Client: The target is the cyclin-dependent kinases regulatory subunit from Ciliophora: MPHYPDEIEYSDKYYDDEYEYRHVSLPRKIYKMIPPGKLLEEDEWRGIGVQQSRGWAHYEIHDPEPYILLFRRPLGTDPLTGKILK

The starting nanobody is: DVQLVESGGGLVNPGGSLRLSCAASGRISFTYIMGWFRQAPGKEREFVVAILWNGETEDAVSLEGRFTISRDNAKNTVYLQINSLRPEDTAVYYCASSRLINGELSFEEENIDYWGQGTLVTVSS

Structure prediction before any mutation:
């Protein structure tokens, strides 16, 4: 059963060898603004109210619960600029 | 950049109808609110109606349903159907677009990112 949150909800971060990840769950009213199946550009997910540091990419649609946005960014990303730190 | 081009204005008799179109071109996304303002001679420009990509609308209360907005997302075009035209509806009608900010709709003149050139509607008196 799909369970939309009442407010935008942010997961803790998780990691593999290359990326840090986070998922963000959208309320139903916000999710209904989005064309189905569209990976969002940064200005788009910021426009609907997702607030997070720089460098995150919406990289995959979670088909069972598509209102959960799947984000990743390369390890070493500067959260202020979105660029890779050395 | 986004360009907005209105069409469909003209001279009509009282009680008549018009359909205005606004074609958007350039880099436009679902986060753009589209809508209409109008400016009658000697008056300030005023909000008429707005529409989201998903079809939800917001109308100026004073127009009481005589103005209907719709959109065709495949063509990036919005339409304004104006029914039961009155001489006081005579105005230049402007297509406008603003971007959502933090998931909130703000369709106020100072927040508009793009304006069309305007199309004149004249209702004979």
């Amino acid at each position: 059963m799909p369970h939309y949150p009442d407010e935008i909800e942010y997961s803790d971060k998780y990691y593999d060898d290359e990326y840090e990840y986070r998922h963000v769950s959208l309320p139903r009213k916000i999710y209904k603004m989005i064309p189905p199946g569209k990976l969002l550009e940064e200005d788009e997910w910021r426009g609907i109210g997702v607030q997070q540091s720089r460098g995150w990419a919406h990289y995959e649609i979670h088909d069972p619960e598509p209102y959960i946005l799947l984000f990743r960014r390369p390890l070493g990303t500067d959260p202020l600029t979105g660029k890779i730190l050395k | 950049d986004v360009q907005l081009v209105e069409s469909g204005g003209g001279l009509v008799n009282p009680g008549g109808s018009l359909r205005l179109s606004c074609a958007a071109s350039g880099r436009i996304s679902f986060t753009y609110i589209m809508g209409w303002f109008r400016q009658a001679p000697g008056k300030e420009r005023e909000f008429v109606v707005a529409i989201l990509w998903n079809g939800e609308t917001e109308d100026a209360v004073s127009l009481e349903g005589r103005f209907t907005i719709s959109r065709d997302n495949a063509k990036n075009t919005v339409y304004l159907q104006i029914n039961s035209l009155r001489p006081e509806d005579t105005a230049v009608y402007y297509c406008a677009s603003s971007r959502l900010i933090n998931g909130e709709l703000s369709f106020e003149e100072e927040n508009i990112d793009y304006w069309g050139q305007g199309t004149l509607v004249t209702v004979s008196s």

Consultant: All structures and outcomes here are computed predictions, and none has been tested by experiment.

Client: Numbering each chain sequentially, the first step puts glutamate in place of the binder's Asn54. What happens?

Consultant: Asn54, in CDR2, only grazes the target's Lys32 and Met33. With glutamate, predicted affinity is much lower, so the starting design remains the baseline. The variant has no reliable placement on the target. A negative charge may be unwelcome here, though such light contacts hardly explain the size of the loss.

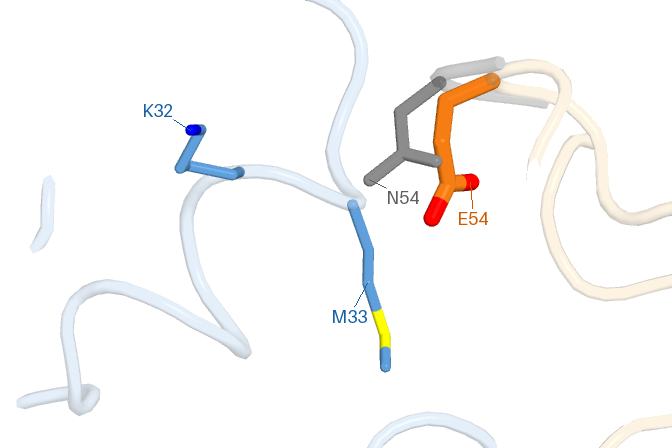
Glutamate (orange) in place of Asn54 (gray), with the target's Lys32 and Met33 in blue. These views use one predicted model apiece and draw its polar contacts as dashes; only those that persist from model to model count as bonds in the text.

Client: What about isoleucine in place of Thr31 in CDR1?

Consultant: Thr31 rests against the target's Glu44. The mutation is expected to help, and it joins the baseline. Isoleucine keeps that contact, while the binder's Ser29 gains a hydrogen bond to Glu44. The larger nonpolar side chain may fit better along the glutamate's carbon stem and settle the loop.

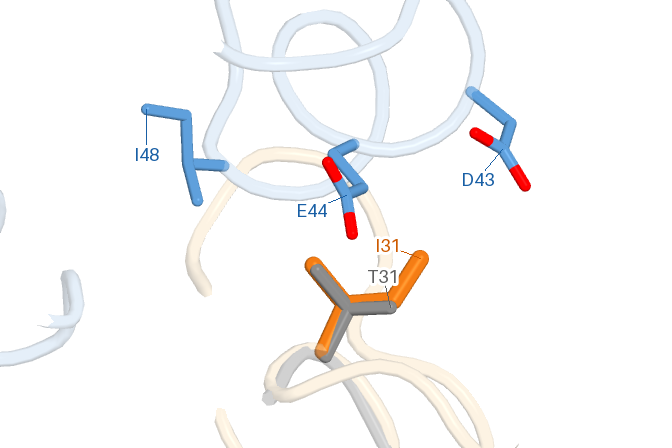
Isoleucine in place of Thr31, with the target's Asp43, Glu44 and Ile48.

Client: And aspartate in place of the binder's Asn54?

Consultant: In the new baseline, Asn54 makes a hydrogen bond to the backbone of the target's Lys32. The variant is predicted to bind far more weakly, with no dependable docking, so asparagine stays. Aspartate has nearly the same shape, but it is charged and lacks the amide's hydrogen bond donor. Both acids fare badly, which suggests that charge matters more than length.

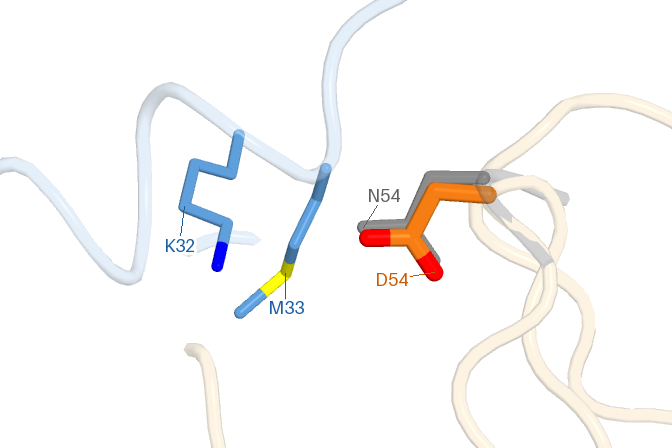
Aspartate in place of Asn54, beside the target's Lys32 and Met33.

Client: How does tyrosine in place of Phe30 in CDR1 fare?

Consultant: Phe30 nestles among the target's Met33, Ile34, Pro35, Lys38, Leu40, Glu44 and Ile48. Tyrosine is far inferior by the score and is dropped. No convincing complex emerges. The pocket is largely nonpolar, so the added hydroxyl probably lacks either room or a partner to make up for the water it must shed.

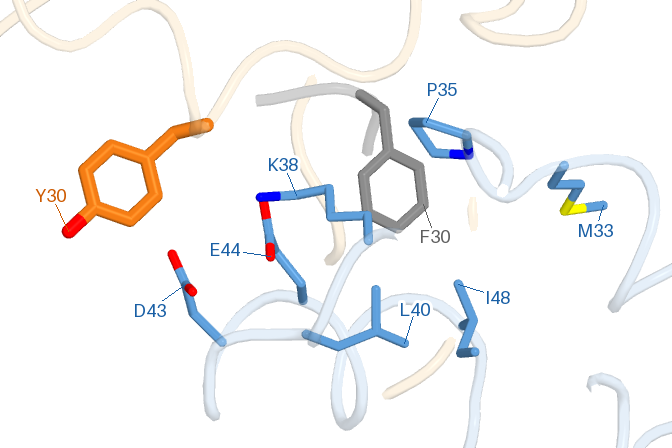
Tyrosine in place of Phe30, overlaid on the baseline pose among the target's Met33, Pro35, Leu40 and Ile48.

Client: What does arginine in place of Phe30 do?

Consultant: It replaces the same binder ring, which lies between target residues including Met33, Leu40 and Glu44. Predicted affinity is much lower, and phenylalanine stays. The binder finds no clear position. Although Glu44 could in principle pair with arginine, burying a charge among so many nonpolar groups is likely too costly.

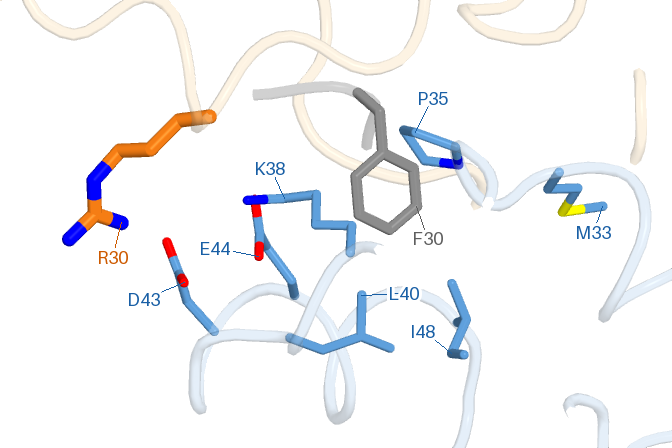
Arginine in place of Phe30, overlaid on the baseline pose with the target's Met33, Leu40, Glu44 and Ile48.

Client: Suppose the binder has tyrosine in place of Phe30 and serine in place of Gly103.

Consultant: Phe30 fills the pocket, and Gly103 in CDR3 forms backbone hydrogen bonds with the target's Gly47 and Ile48. The pair is expected to hurt badly and is not kept. There is no trustworthy arrangement to inspect. Tyrosine alone causes a large loss, so this step says little about serine.

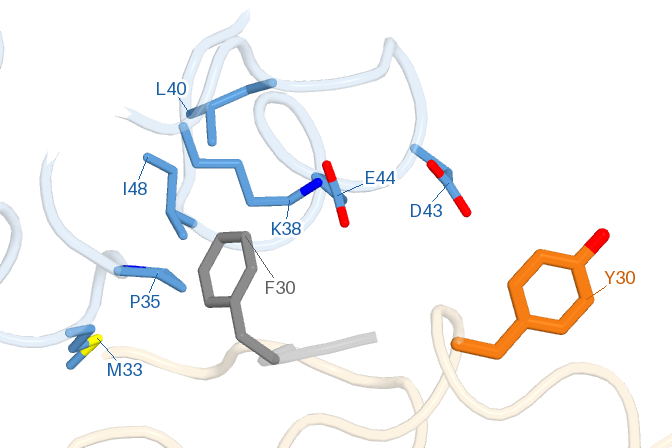
Tyrosine in place of Phe30, with the double variant laid onto the baseline pose near the target's Met33, Pro35 and Ile48.

Client: What about proline in place of Ile101 in CDR3?

Consultant: Ile101 just brushes the target's Gly47. With proline, the binder is predicted to bind much more weakly, so the baseline stands. Its placement becomes uncertain. Proline restricts the backbone and removes an amide hydrogen, which could distort the stretch where the binder's Asn102 and Gly103 bond to Gly47.

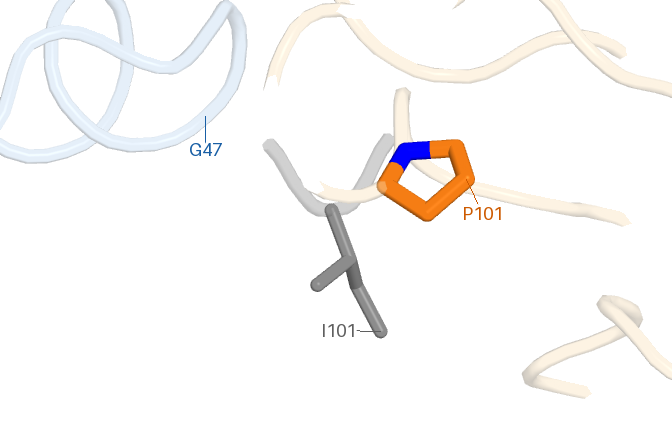
Proline in place of Ile101, next to the target's Gly47.

Client: And asparagine in place of the binder's Gly103?

Consultant: That glycine pairs its backbone with those of the target's Gly47 and Ile48. The variant is inferior by the score and is set aside. Asparagine keeps the bond to Gly47 and touches the target's Ile30 and Ile48, but the backbone bond to Ile48 disappears. A polar amide is plausibly a poor match for two isoleucines.

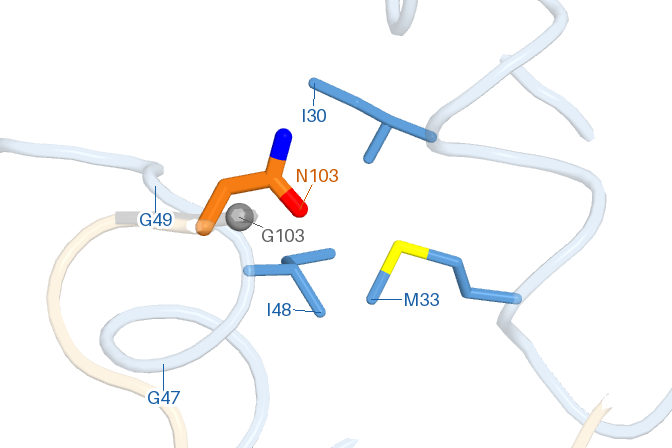
Asparagine in place of Gly103, with the target's Ile30, Met33, Gly47 and Ile48.

Client: How does the binder do with tyrosine in place of Ser29 and tryptophan in place of Gly103?

Consultant: Ser29 touches the target's Glu44 and hydrogen bonds to it, while Gly103 bonds to Gly47 and Ile48. Predicted affinity is far lower, and neither mutation is kept. The complex is too uncertain to read. Large rings at two close approaches may cause crowding, but this step cannot separate their effects.

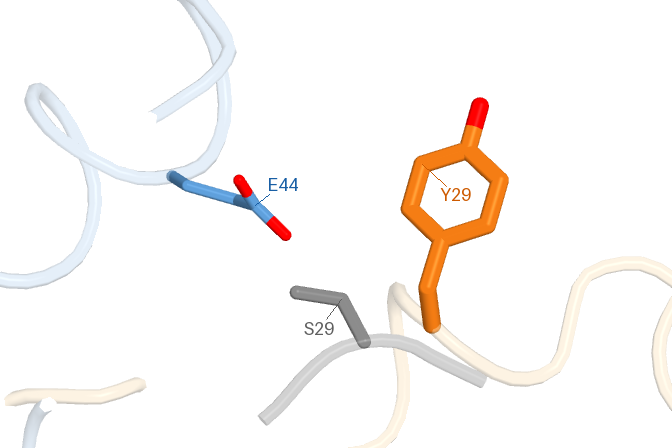
Tyrosine in place of Ser29, overlaid on the baseline pose beside the target's Glu44.

Client: What happens with tyrosine in place of the binder's Asn54?

Consultant: Asn54 reaches the backbone of the target's Lys32 with a hydrogen bond. The mutation is expected to hurt, so asparagine remains. Tyrosine only skims the target's Met33 and Pro35, and the binder's Trp53 loses its contact with Pro35. The binder's Arg27 gains a salt bridge to the target's Asp43, apparently too little to offset a less snug CDR2.

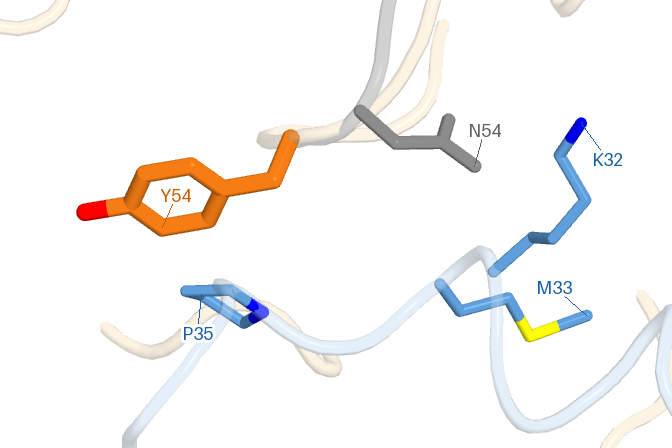
Tyrosine in place of Asn54, with the target's Lys32, Met33 and Pro35.

Client: What about alanine in place of Gly103 with leucine in place of Asp113, both in CDR3?

Consultant: Gly103 has its backbone bonds to the target's Gly47 and Ile48, and Asp113 has no lasting contact with the target. This variant is predicted to bind more tightly, and both mutations enter the baseline. Alanine keeps the bond to Gly47, loses the one to Ile48, and nestles against the target's Ile30, Met33 and Ile48. Leu113 stays off the interface, and the binder's Arg27 forms a salt bridge with the target's Asp43. A methyl group probably suits this nonpolar patch better than asparagine's amide, but neither mutation is tested alone, so the credit cannot be assigned.

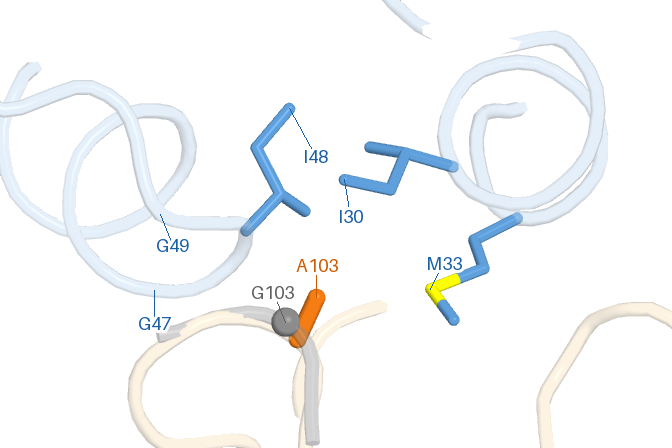
Alanine in place of Gly103, with the target's Ile30, Met33, Gly47 and Ile48.

Client: And alanine in place of Ser98 in CDR3?

Consultant: Ser98 does not consistently touch the target. Predicted affinity is about the same, and the baseline keeps serine. Alanine makes no steady contact either, so the hydroxyl seems to matter little.

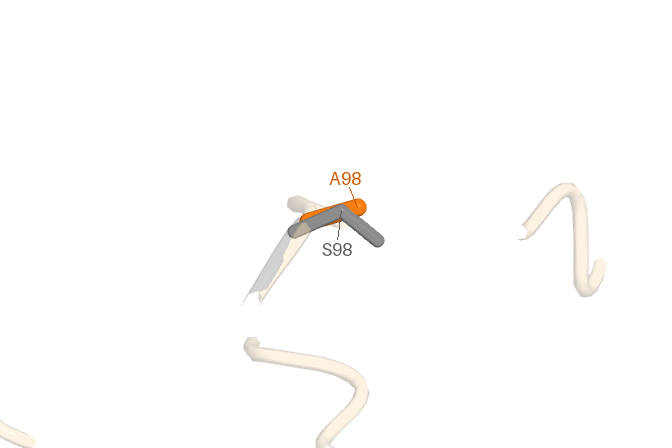
Alanine in place of Ser98, with no target residue near enough to draw.

Client: Suppose the binder takes tyrosine in place of Phe30 and histidine in place of Trp53.

Consultant: Phe30 occupies its pocket, and Trp53 in CDR2 leans on the target's Pro35, which both rings touch. The combination is far inferior by the score and is discarded. No reliable binding geometry appears. Tyrosine could account for that by itself, leaving the effect of histidine unknown.

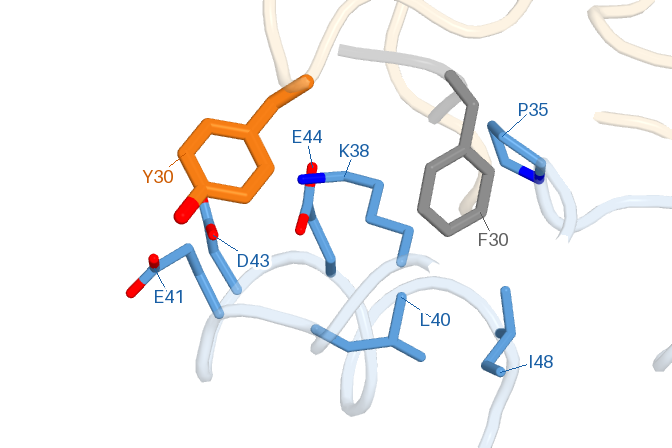
Tyrosine in place of Phe30, with this variant laid onto the baseline pose near the target's Pro35, Lys38, Leu40 and Ile48.

Client: How does phenylalanine in place of Ser29 in CDR1 fare?

Consultant: Ser29 sits against the target's Glu44 and hydrogen bonds to it. The mutation is expected to hurt greatly, so serine stays. The variant cannot be placed with confidence. Phenylalanine has no hydroxyl and brings bulk to an acidic surface. The earlier variant with tyrosine here also fares badly, consistent with a need for something small and polar.

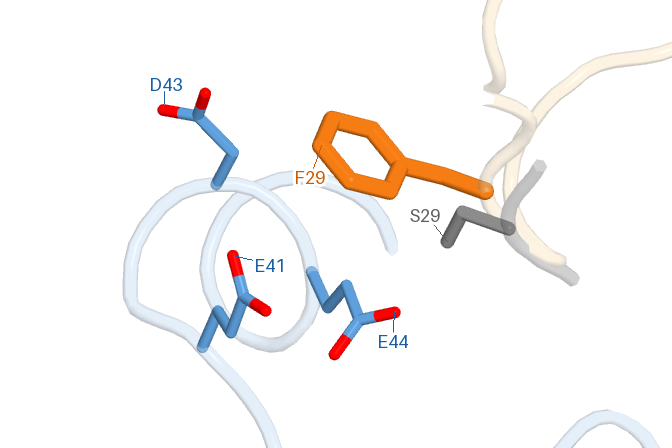
Phenylalanine in place of Ser29, with the target's Glu41, Asp43 and Glu44.

Client: What does serine in place of Tyr32 in CDR1 do?

Consultant: Tyr32 has no persistent contact with the target. The variant is roughly level by the score, and the baseline is unchanged. Serine also stays clear of the target. Elsewhere, the binder's Arg99 gains a salt bridge to the target's Asp43, while its Asn54 loses both the bond to the target's Lys32 and a contact with Met33. These shifts may cancel, or the Asn54 bond may be dispensable in itself.

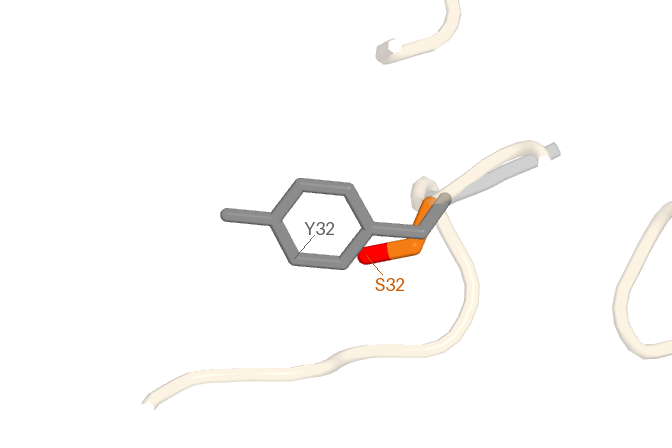
Serine in place of Tyr32, with no target residue close enough to show.

Client: And histidine in place of Arg99 with glycine in place of Asn102, both in CDR3?

Consultant: Arg99 hydrogen bonds to the backbone of the target's Asp43, and Asn102 pairs backbone to backbone with the target's Gly47. Predicted affinity is much lower, so both mutations are dropped. No well-defined complex results. Histidine may be too short to reach Asp43, and glycine may loosen the loop, but either could be responsible.

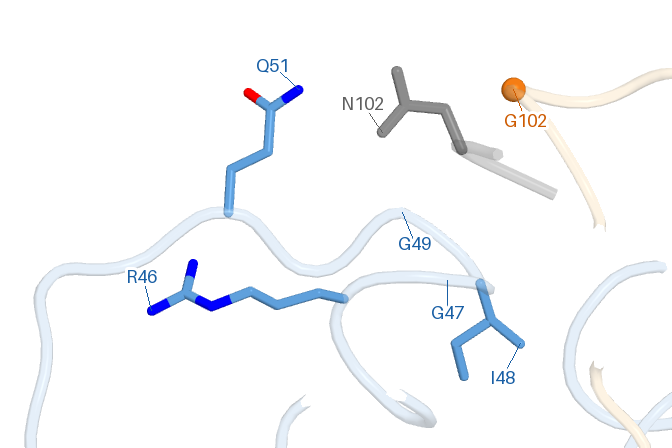
Glycine in place of Asn102, overlaid on the baseline pose near the target's Arg46, Gly47, Ile48 and Gln51.

Client: Which design comes out best overall?

Consultant: The one with isoleucine in place of Thr31, alanine in place of Gly103 and leucine in place of Asp113. Its predicted affinity is far higher than the starting design's, though the modelled interface is only moderately confident.

Its sequence is: DVQLVESGGGLVNPGGSLRLSCAASGRISFIYIMGWFRQAPGKEREFVVAILWNGETEDAVSLEGRFTISRDNAKNTVYLQINSLRPEDTAVYYCASSRLINAELSFEEENILYWGQGTLVTVSS

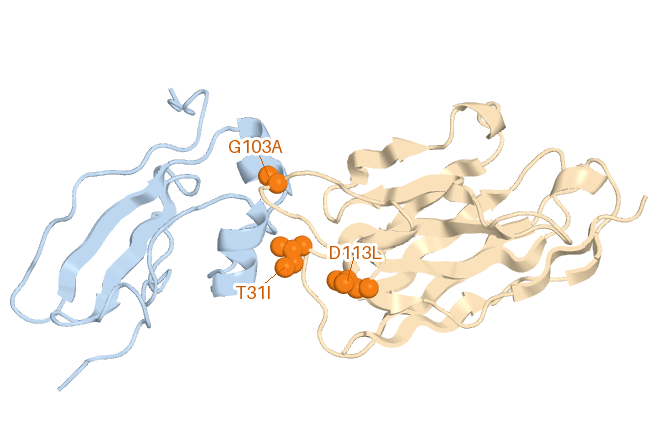
The whole final complex, with the target pale blue, the binder pale orange and the side chains that differ from the start as orange spheres.

Client: So what does this target want from a binder?

Consultant: The predictions favor phenylalanine at binder position 30, in the pocket lined by the target's Met33, Ile34, Pro35, Leu40 and Ile48. On either side, they favor a small hydrogen bonding serine at 29 and a nonpolar isoleucine at 31, both against the target's Glu44.

In CDR3, they favor a backbone that pairs with the target's Gly47 through positions 102 and 103. A small nonpolar alanine at 103 appears to suit the target's Ile30, Met33 and Ile48, though its gain is seen only together with the binder's Leu113. Around this core, the binder's Arg27 and Arg99 engage the target's Asp43, its Trp53 covers the target's Pro35, and its neutral Asn54 meets the target's Lys32 backbone.

The predictions argue against tyrosine or arginine at binder position 30, large rings at 29, acids or tyrosine at 54, proline at 101, asparagine at 103, and histidine at 99 combined with glycine at 102.